Engineer: The target is CsdE, a sulfur acceptor protein from Gammaproteobacteria. The site is a patch of helices and loops, and the binder is a 70-residue minibinder.

Target sequence: MTELNRNAIQAQLKACTSKEATFKELVSLSKQLERLTDAEKIEENKVKGCESAVWLIERQENGVCSFKADSDAKLMRGVLMVILSLANGHSKAELQATDLAAELNEFNLSSYLTSSRTNGILGILQQIQT

Starting binder: HISKKDRDEFMDHVADAFPHDSKRDELLAFVRTFNKKDRLELLRTALNLFENYGGSPKGIRALRKEINAN

Co-folded model of the target and the binder:
Amino acid sequence: MTELNRNAIQAQLKACTSKEATFKELVSLSKQLERLTDAEKIEENKVKGCESAVWLIERQENGVCSFKADSDAKLMRGVLMVILSLANGHSKAELQATDLAAELNEFNLSSYLTSSRTNGILGILQQIQT
Amino acid sequence: HISKKDRDEFMDHVADAFPHDSKRDELLAFVRTFNKKDRLELLRTALNLFENYGGSPKGIRALRKEINAN
Repeated sequence: MTELNRNAIQAQLKACTSKEATFKELVSLSKQLERLTDAEKIEENKVKGCESAVWLIERQENGVCSFKADSDAKLMRGVLMVILSLANGHSKAELQATDLAAELNEFNLSSYLTSSRTNGILGILQQIQT
Repeated sequence: HISKKDRDEFMDHVADAFPHDSKRDELLAFVRTFNKKDRLELLRTALNLFENYGGSPKGIRALRKEINAN
């Protein structure tokens, strides 16, 4: 499932009133991420700088970007669902003009983003904009 | 009674240790700063999250061992 509803995901995460609730919602989101095949999990698709393995595949059709992603870390897969909801359906120019890190911060992900994972997540966003 | 600030910091440690066995010692060090009653509450919360949300098997064994040592 790569067709994502940003508003639904944001509403689910913003309804969380504790970091424990946010943690549980990220795990729930992780179960909805469509996994990449072994043929897709190749070094060419791997995002550099992530502590967990993260793969990112970009396609463009008619000037619109469509991304697929996966990770071997469950919580990262939940974060990838959020990231794909921000990135899919936009032109590269729109993505480059958007502060994706600021947009990601609006999803109430503090229990994950305040950890040592922040650099890896910024690397993913940077690759989406490249 | 464990404050909201302490519960939030606890959850940062849980999230870090959940996929990474290398971060488990920091989680354990944090919970050990609490009195016995609160420490056990935090440890049981962490174990429940690991068991029910897919935490690492090594993490589950370490949490059970820590609980039993108290």

Analyst: All the structures and binding effects we discuss are computed, not measured. Each round makes substitutions in the current lead, the best binder so far.

Engineer: First is Phe18Thr/Tyr53Gln. Binder Phe18, in helix 1, rests on target Phe23. Binder Tyr53, in helix 3, lies against target Lys24 and Val27 and has a backbone hydrogen bond with Lys74. Should I worry about binding?

Analyst: Yes, it is predicted to worsen greatly, and no reliable pose emerges. Removing two aromatic rings probably costs nonpolar contact, though their effects can't be separated.

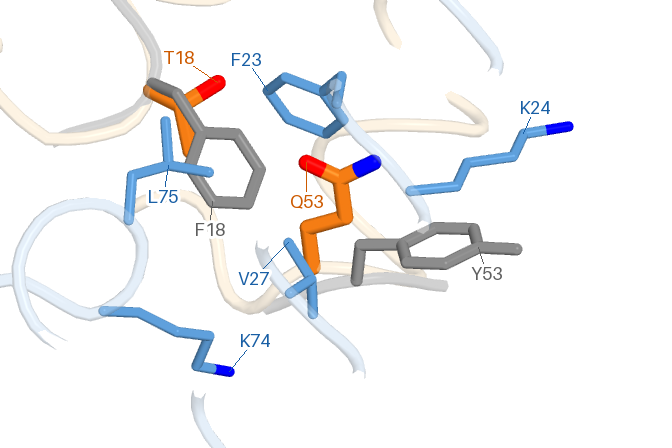
Phe18Thr/Tyr53Gln laid onto the earlier pose, with old side chains gray, new ones orange, and target Phe23, Lys24, Val27, Lys74 and Leu75 blue. The close-ups each come from a single predicted structure, whose polar contacts are dashed; some don't hold up in repeat predictions, and the text doesn't count them.

Engineer: Binder Leu49, in helix 3, sits against target Glu20, Phe23 and Lys24. Would Leu49Met raise or lower binding?

Analyst: Lower it, the prediction says, and the binder's placement becomes uncertain. Flexible methionine may fit less well than branched leucine.

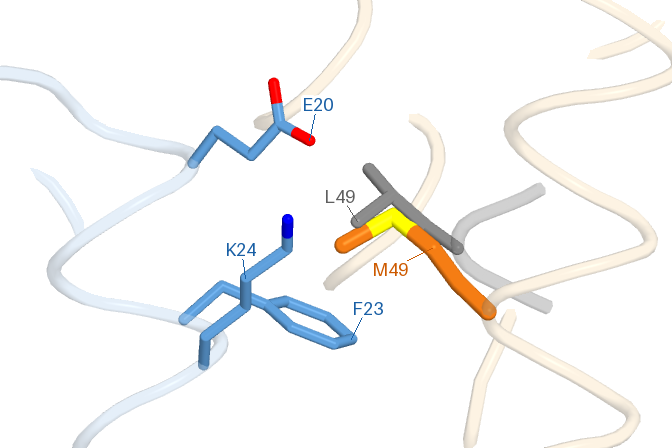
Leu49Met beside target Glu20, Phe23 and Lys24.

Engineer: Binder Asp8, in helix 1, contacts target Lys19, and binder His20, in a loop, grazes target Ser52. Is Asp8Leu/His20Ser tolerated?

Analyst: No, much of the predicted affinity is lost. There is no dependable pose, but removing a negative charge beside lysine or shrinking the loop residue could be responsible.

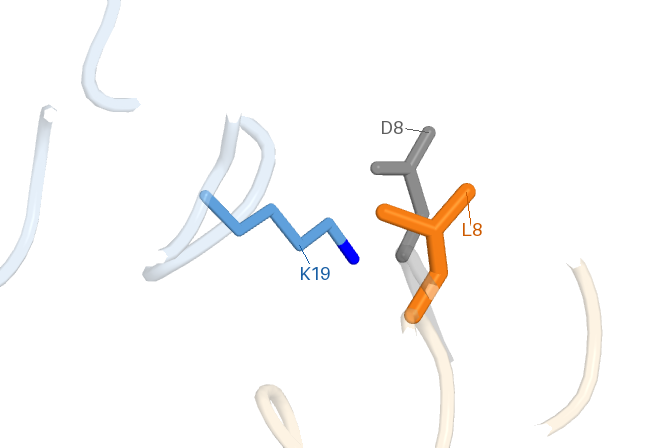
Asp8Leu beside target Lys19.

Engineer: Binder Gly54, in a loop, just reaches target Lys74. Can Gly54Tyr out-bind the current lead?

Analyst: No, it is predicted to fall short, with no clear docking position. The loop may need glycine's flexibility or lack room for a ring.

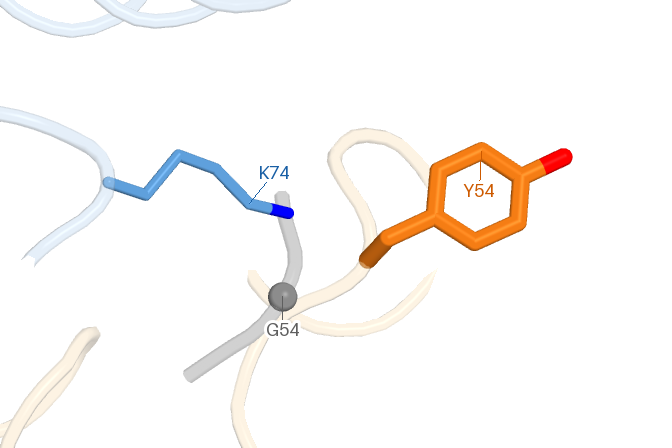
Gly54Tyr beside target Lys74.

Engineer: In helix 1, binder Asp12 forms a salt bridge with target Lys19, and binder Val14 touches target Phe23. What is the impact of Asp12Asn/Val14Leu?

Analyst: Predicted binding strength is about the same. Asn12 hydrogen-bonds to target Lys19 and contacts Thr114. Leu14 stays on target Phe23, while binder Ala15 leaves it. The new contacts seem to compensate for the old.

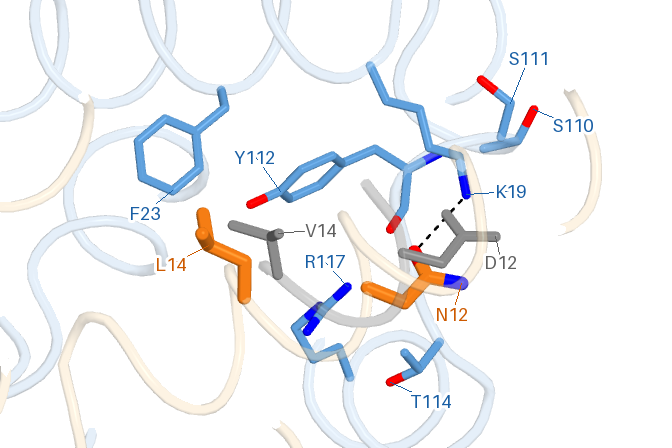
Asp12Asn/Val14Leu with target Lys19, Phe23, Ser110, Ser111, Tyr112, Thr114 and Arg117.

Engineer: Binder Asp16, in helix 1, forms a salt bridge with target Arg117, and binder Thr45, in helix 3, brushes target Glu20. Does Asp16Leu/Thr45Trp enhance binding?

Analyst: No, modelled binding is essentially unaltered, so the starting design remains the current lead. Leu16 lies against target Arg117, and Trp45 meets target Glu20 with a hydrogen bond. Binder Lys23 gains a salt bridge to target Glu51, while binder Leu49 leaves target Lys24. Gains and losses may cancel.

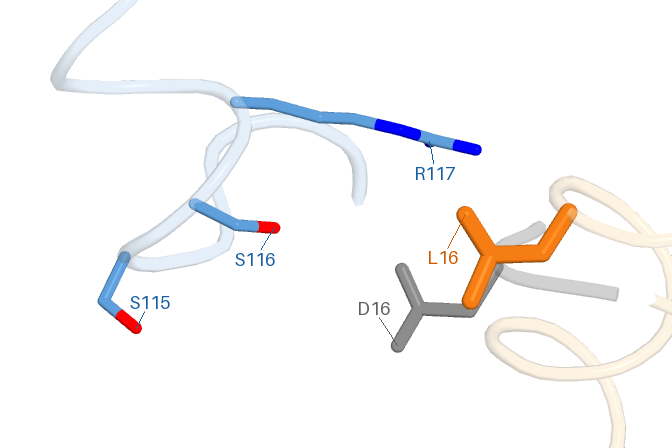
Asp16Leu beside target Ser115, Ser116 and Arg117.

Engineer: Next is Asp8Glu/Pro19Asp, in helix 1. Binder Asp8 contacts target Lys19, and binder Pro19 rests on target Ala73. Should I worry about this pair?

Analyst: No, predicted binding improves greatly, and this becomes the current lead. Glu8 keeps the lysine contact. Asp19 nestles against target Ala73 and Leu75, hydrogen-bonds to the backbone of Lys74, Leu75 and Met76, and forms a salt bridge with Arg117. Binder Ala15, His20 and Tyr53 gain contact with target Tyr112, Ser52 and Phe23 respectively, while binder Val14 and Ala15 leave Phe23.

A carboxylate suits a spot where backbone NH groups and an arginine converge, because it can accept hydrogen bonds while pairing its charge. That suggests an anchoring role for Asp19, although this round doesn't isolate it from Glu8.

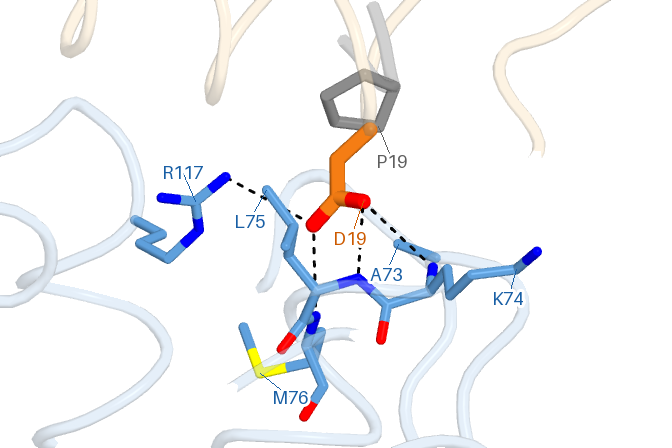
Pro19Asp with target Ala73, Lys74, Leu75, Met76 and Arg117.

Engineer: Binder His20 now rests on target Ser52. Binder Tyr53 covers target Phe23, Lys24 and Val27 and keeps its hydrogen bond with Lys74. Would His20Lys/Tyr53Ser raise or lower binding?

Analyst: Neither, by the prediction, so it isn't kept. Lys20 only grazes target Glu51, Ser53 retains just target Val27, and binder Ala15 leaves target Tyr112. The contacts don't explain why these losses cost so little.

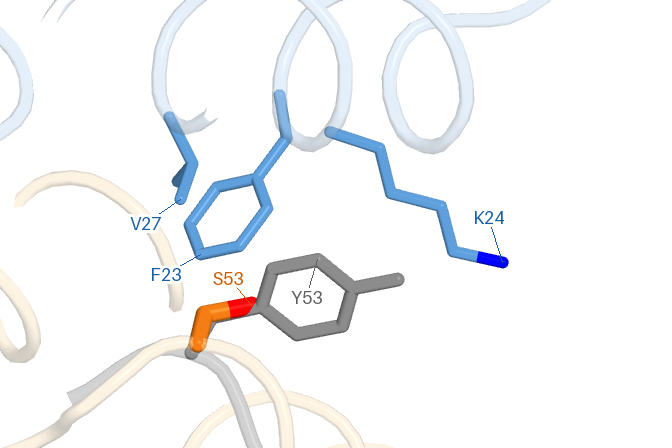
Tyr53Ser beside target Phe23, Lys24 and Val27.

Engineer: In helix 1, binder Met11 lies across target Lys19, Glu20 and Phe23, and binder Asp16 pairs with target Arg117. Is Met11Asn/Asp16Ser tolerated?

Analyst: No, computed affinity drops sharply, leaving no trustworthy pose. Short, polar asparagine probably replaces methionine poorly, and serine cannot form a salt bridge. Either could contribute.

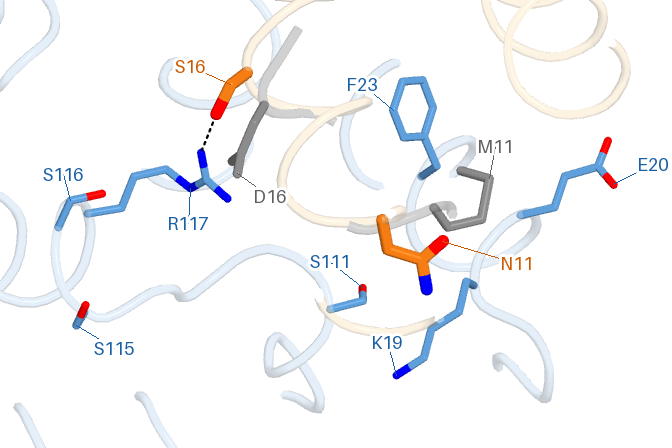
Met11Asn/Asp16Ser with target Lys19, Glu20, Phe23, Ser111, Ser115, Ser116 and Arg117.

Engineer: Binder Leu49 still contacts target Glu20, Phe23 and Lys24. In this background, can Leu49Met out-bind the current lead?

Analyst: No, it is predicted to fall far short. Met49 keeps target Glu20 and Phe23 but not Lys24, and binder Ala15 regains target Phe23. The Lys24 contact also disappears in Asp16Leu/Thr45Trp without a net penalty, so side-chain shape may matter more.

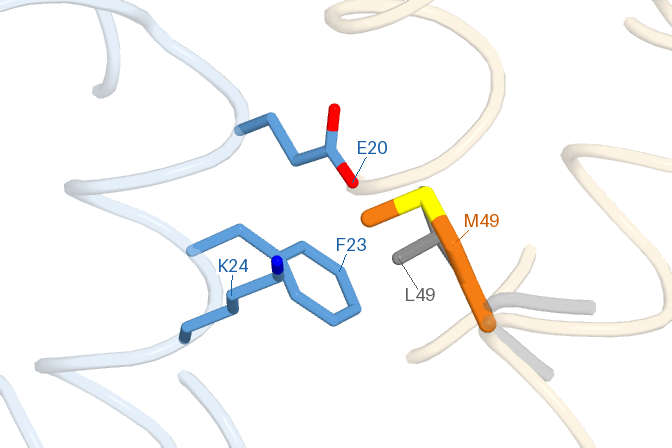
Leu49Met with target Glu20, Phe23 and Lys24.

Engineer: Binder His20 touches target Ser52, and binder Lys23, in helix 2, forms a salt bridge with target Glu51. What does His20Gly/Lys23Glu do to binding strength?

Analyst: It decreases steeply in the prediction. Neither new residue holds a target contact. Binder Asp19 shifts its packing from target Leu75 to Lys74 and loses its hydrogen bond to Met76, while binder Val14 regains target Phe23. Glycine may loosen the loop beside Asp19, and Glu23 may repel target Glu51.

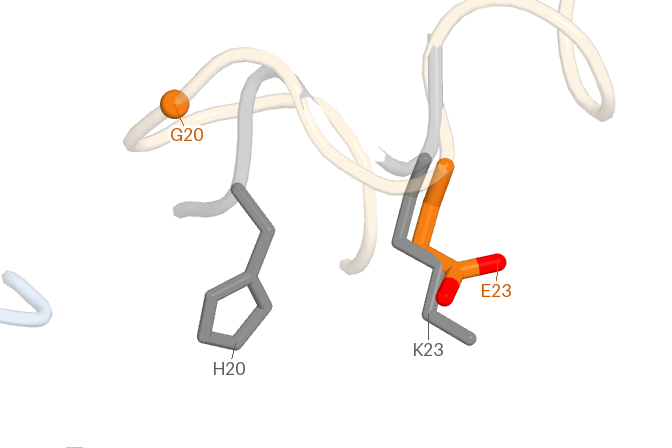
His20Gly/Lys23Glu, with the old binder laid onto the new pose and no target residue near enough to draw.

Engineer: Binder Asp19 engages target Ala73 through Met76 and Arg117, and binder Leu49 meets target Glu20, Phe23 and Lys24. Is binding enhanced by Asp19Gly/Leu49Val?

Analyst: No, predicted binding is greatly diminished, and the binder can't be placed with confidence. Glycine removes the carboxylate and valine has less reach than leucine, so both patches may suffer.

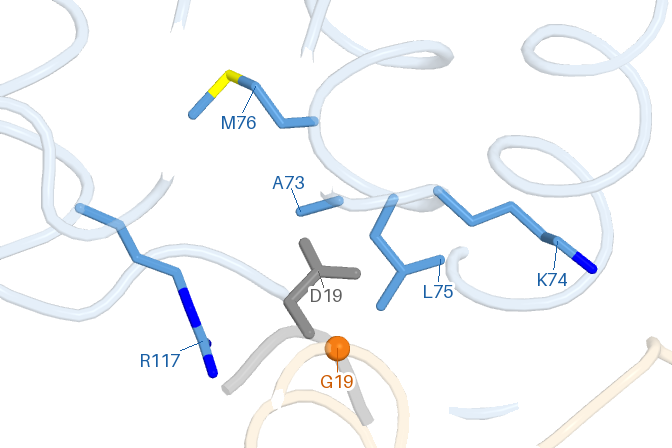
Asp19Gly with target Ala73, Lys74, Leu75, Met76 and Arg117.

Engineer: Binder Ser22, in helix 2, has no lasting target contact. Should Ser22Asp worry me?

Analyst: Yes, binding is expected to worsen. Asp22 has no lasting contact either. Binder Ala15 leaves target Tyr112, but that also happens in His20Lys/Tyr53Ser, so the contacts explain little. Repulsion from target Glu51 is one possibility.

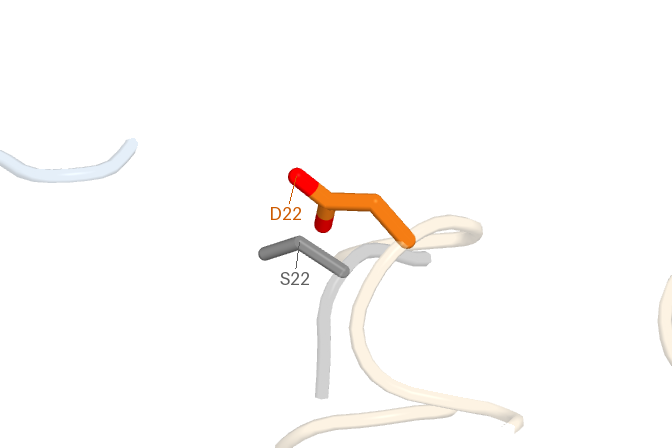
Ser22Asp, with no target residue near enough to draw.

Engineer: Binder Met11 spans target Lys19, Glu20 and Phe23, and binder His20 touches target Ser52. Would Met11Trp/His20Lys raise or lower binding?

Analyst: Lower it a great deal, as modelled. Trp11 keeps target Lys19 and Glu20 but misses Phe23, and Lys20 hydrogen-bonds to the backbone of target Glu51. Since His20Lys is tolerated alongside Tyr53Ser, the bulky tryptophan is the likelier cause, though it isn't tested alone.

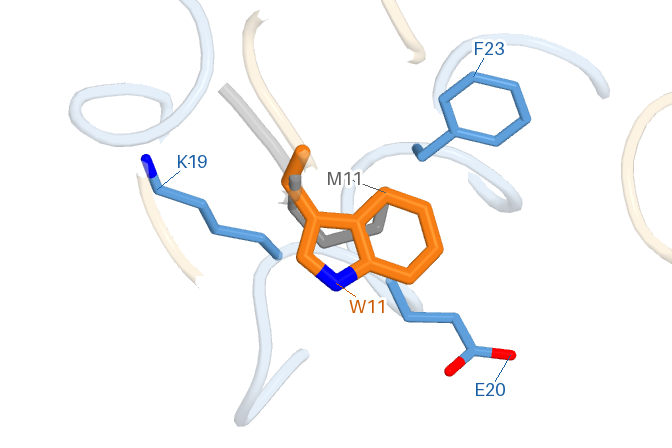
Met11Trp beside target Lys19, Glu20 and Phe23.

Engineer: His20Tyr changes that same binder loop residue on target Ser52. Is it tolerated without loss of affinity?

Analyst: Yes, and predicted affinity even improves, making this the current lead. Tyr20 lies against target Glu51, Ser52, Ala73 and Arg117, and binder Ser22 gains a hydrogen bond to target Glu51. The larger ring probably fills space that histidine leaves open. As the only substitution, it earns the credit.

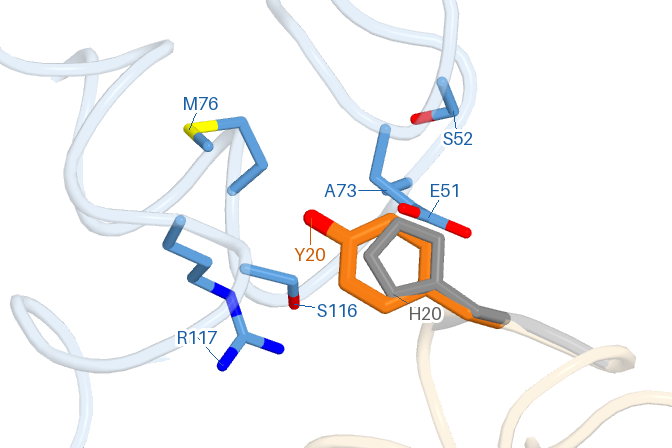
His20Tyr with target Glu51, Ser52, Ala73, Met76, Ser116 and Arg117.

Engineer: Binder His1, in the terminal loop, makes no consistent target contact. Does His1Asn enhance binding?

Analyst: No, computed binding is essentially unaltered, and His1 stays. Asn1 also makes no consistent contact, as befits a position outside the interface.

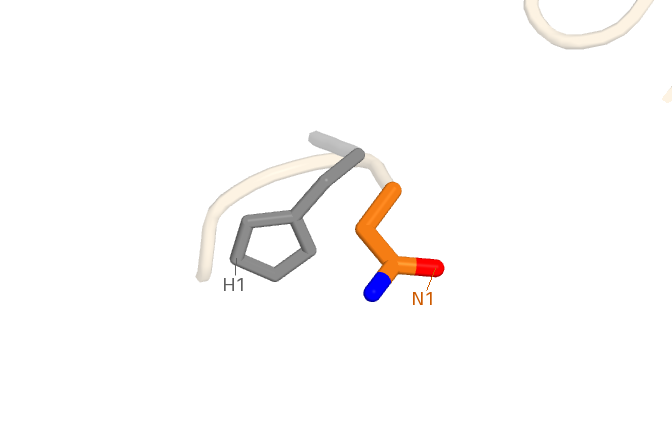
His1Asn, with no target residue close enough to show.

Engineer: Binder Asp19 bonds to the backbone of target Lys74, Leu75 and Met76 and pairs with Arg117. Binder Gly54 skims target Lys74. Should I be concerned about Asp19Ser/Gly54Ala?

Analyst: Yes, binding is predicted to be far weaker. Ser19 only brushes target Ala73, Leu75 and Tyr112, while Ala54 still skims target Lys74. Binder Tyr20 leaves target Arg117, and binder Ser22 loses its bond to target Glu51. Losing the carboxylate network is the likely reason, but alanine may contribute, since Gly54Tyr also fares worse.

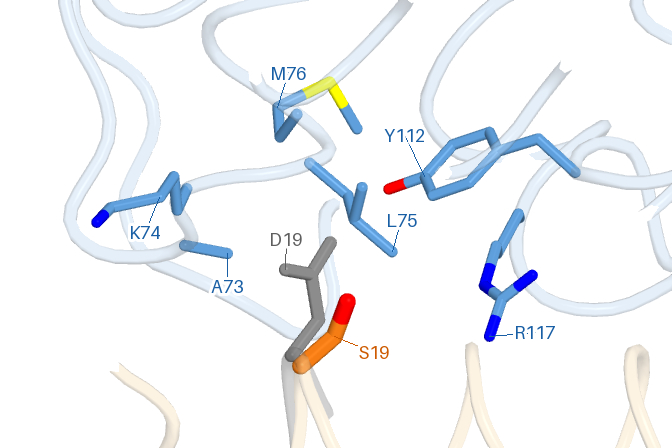
Asp19Ser with target Ala73, Lys74, Leu75, Met76, Tyr112 and Arg117.

Engineer: Binder Leu49 now rests on target Glu20 and Phe23. What is the impact of Leu49Ala?

Analyst: Predicted binding strength decreases. Ala49 hardly reaches target Phe23. Binder Ala15 picks up that ring, while binder Phe18 leaves target Val27. A methyl group is probably too small to fill leucine's place.

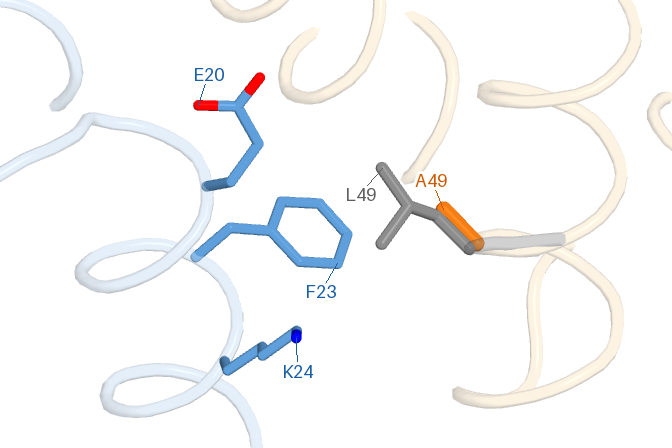
Leu49Ala beside target Glu20, Phe23 and Lys24.

Engineer: Which design is best overall?

Analyst: The one carrying Asp8Glu/Pro19Asp/His20Tyr. It is predicted to bind far better than the start, and its interface is modelled with confidence.

Final binder: HISKKDREEFMDHVADAFDYDSKRDELLAFVRTFNKKDRLELLRTALNLFENYGGSPKGIRALRKEINAN

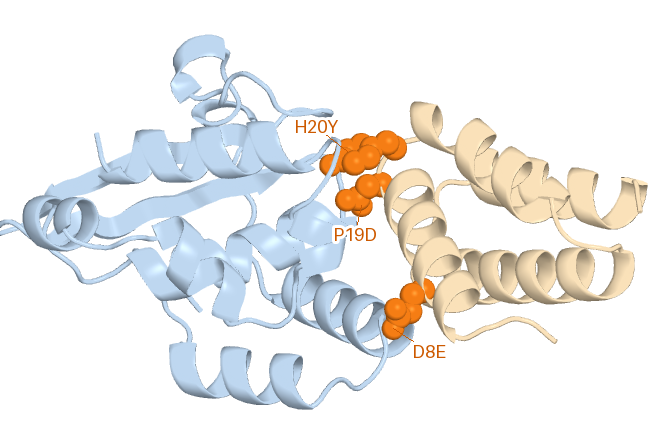
The whole final complex, with the target pale blue, the binder pale orange and side chains that differ from the start as orange spheres.

Engineer: So what does this target want from a binder?

Analyst: The predictions favor a polar anchor beside a nonpolar patch. The apparent anchor is aspartate at binder position 19, facing the backbone of target Lys74 to Met76 and the charge of Arg117. Next to it, they favor tyrosine at 20, covering target Glu51, Ser52, Ala73 and Arg117.

Around target Phe23, they favor binder Met11, Phe18 and Leu49. The evidence is clearest at 49, where leucine beats both methionine and alanine. Binder Tyr53 joins this patch, though serine is tolerated there in one pair. Binder Glu8 and Asp12 face target Lys19, and binder Asp16 faces target Arg117, but the salt bridges at 12 and 16 can each be traded away in a paired substitution.

The predictions argue against aspartate at binder position 22 and tyrosine at 54. With less certainty, because the substitutions come in pairs, they also disfavor removing the carboxylate at 19, replacing Phe18 with threonine, putting asparagine or tryptophan at 11, shrinking residue 20, or reversing the charge of binder Lys23.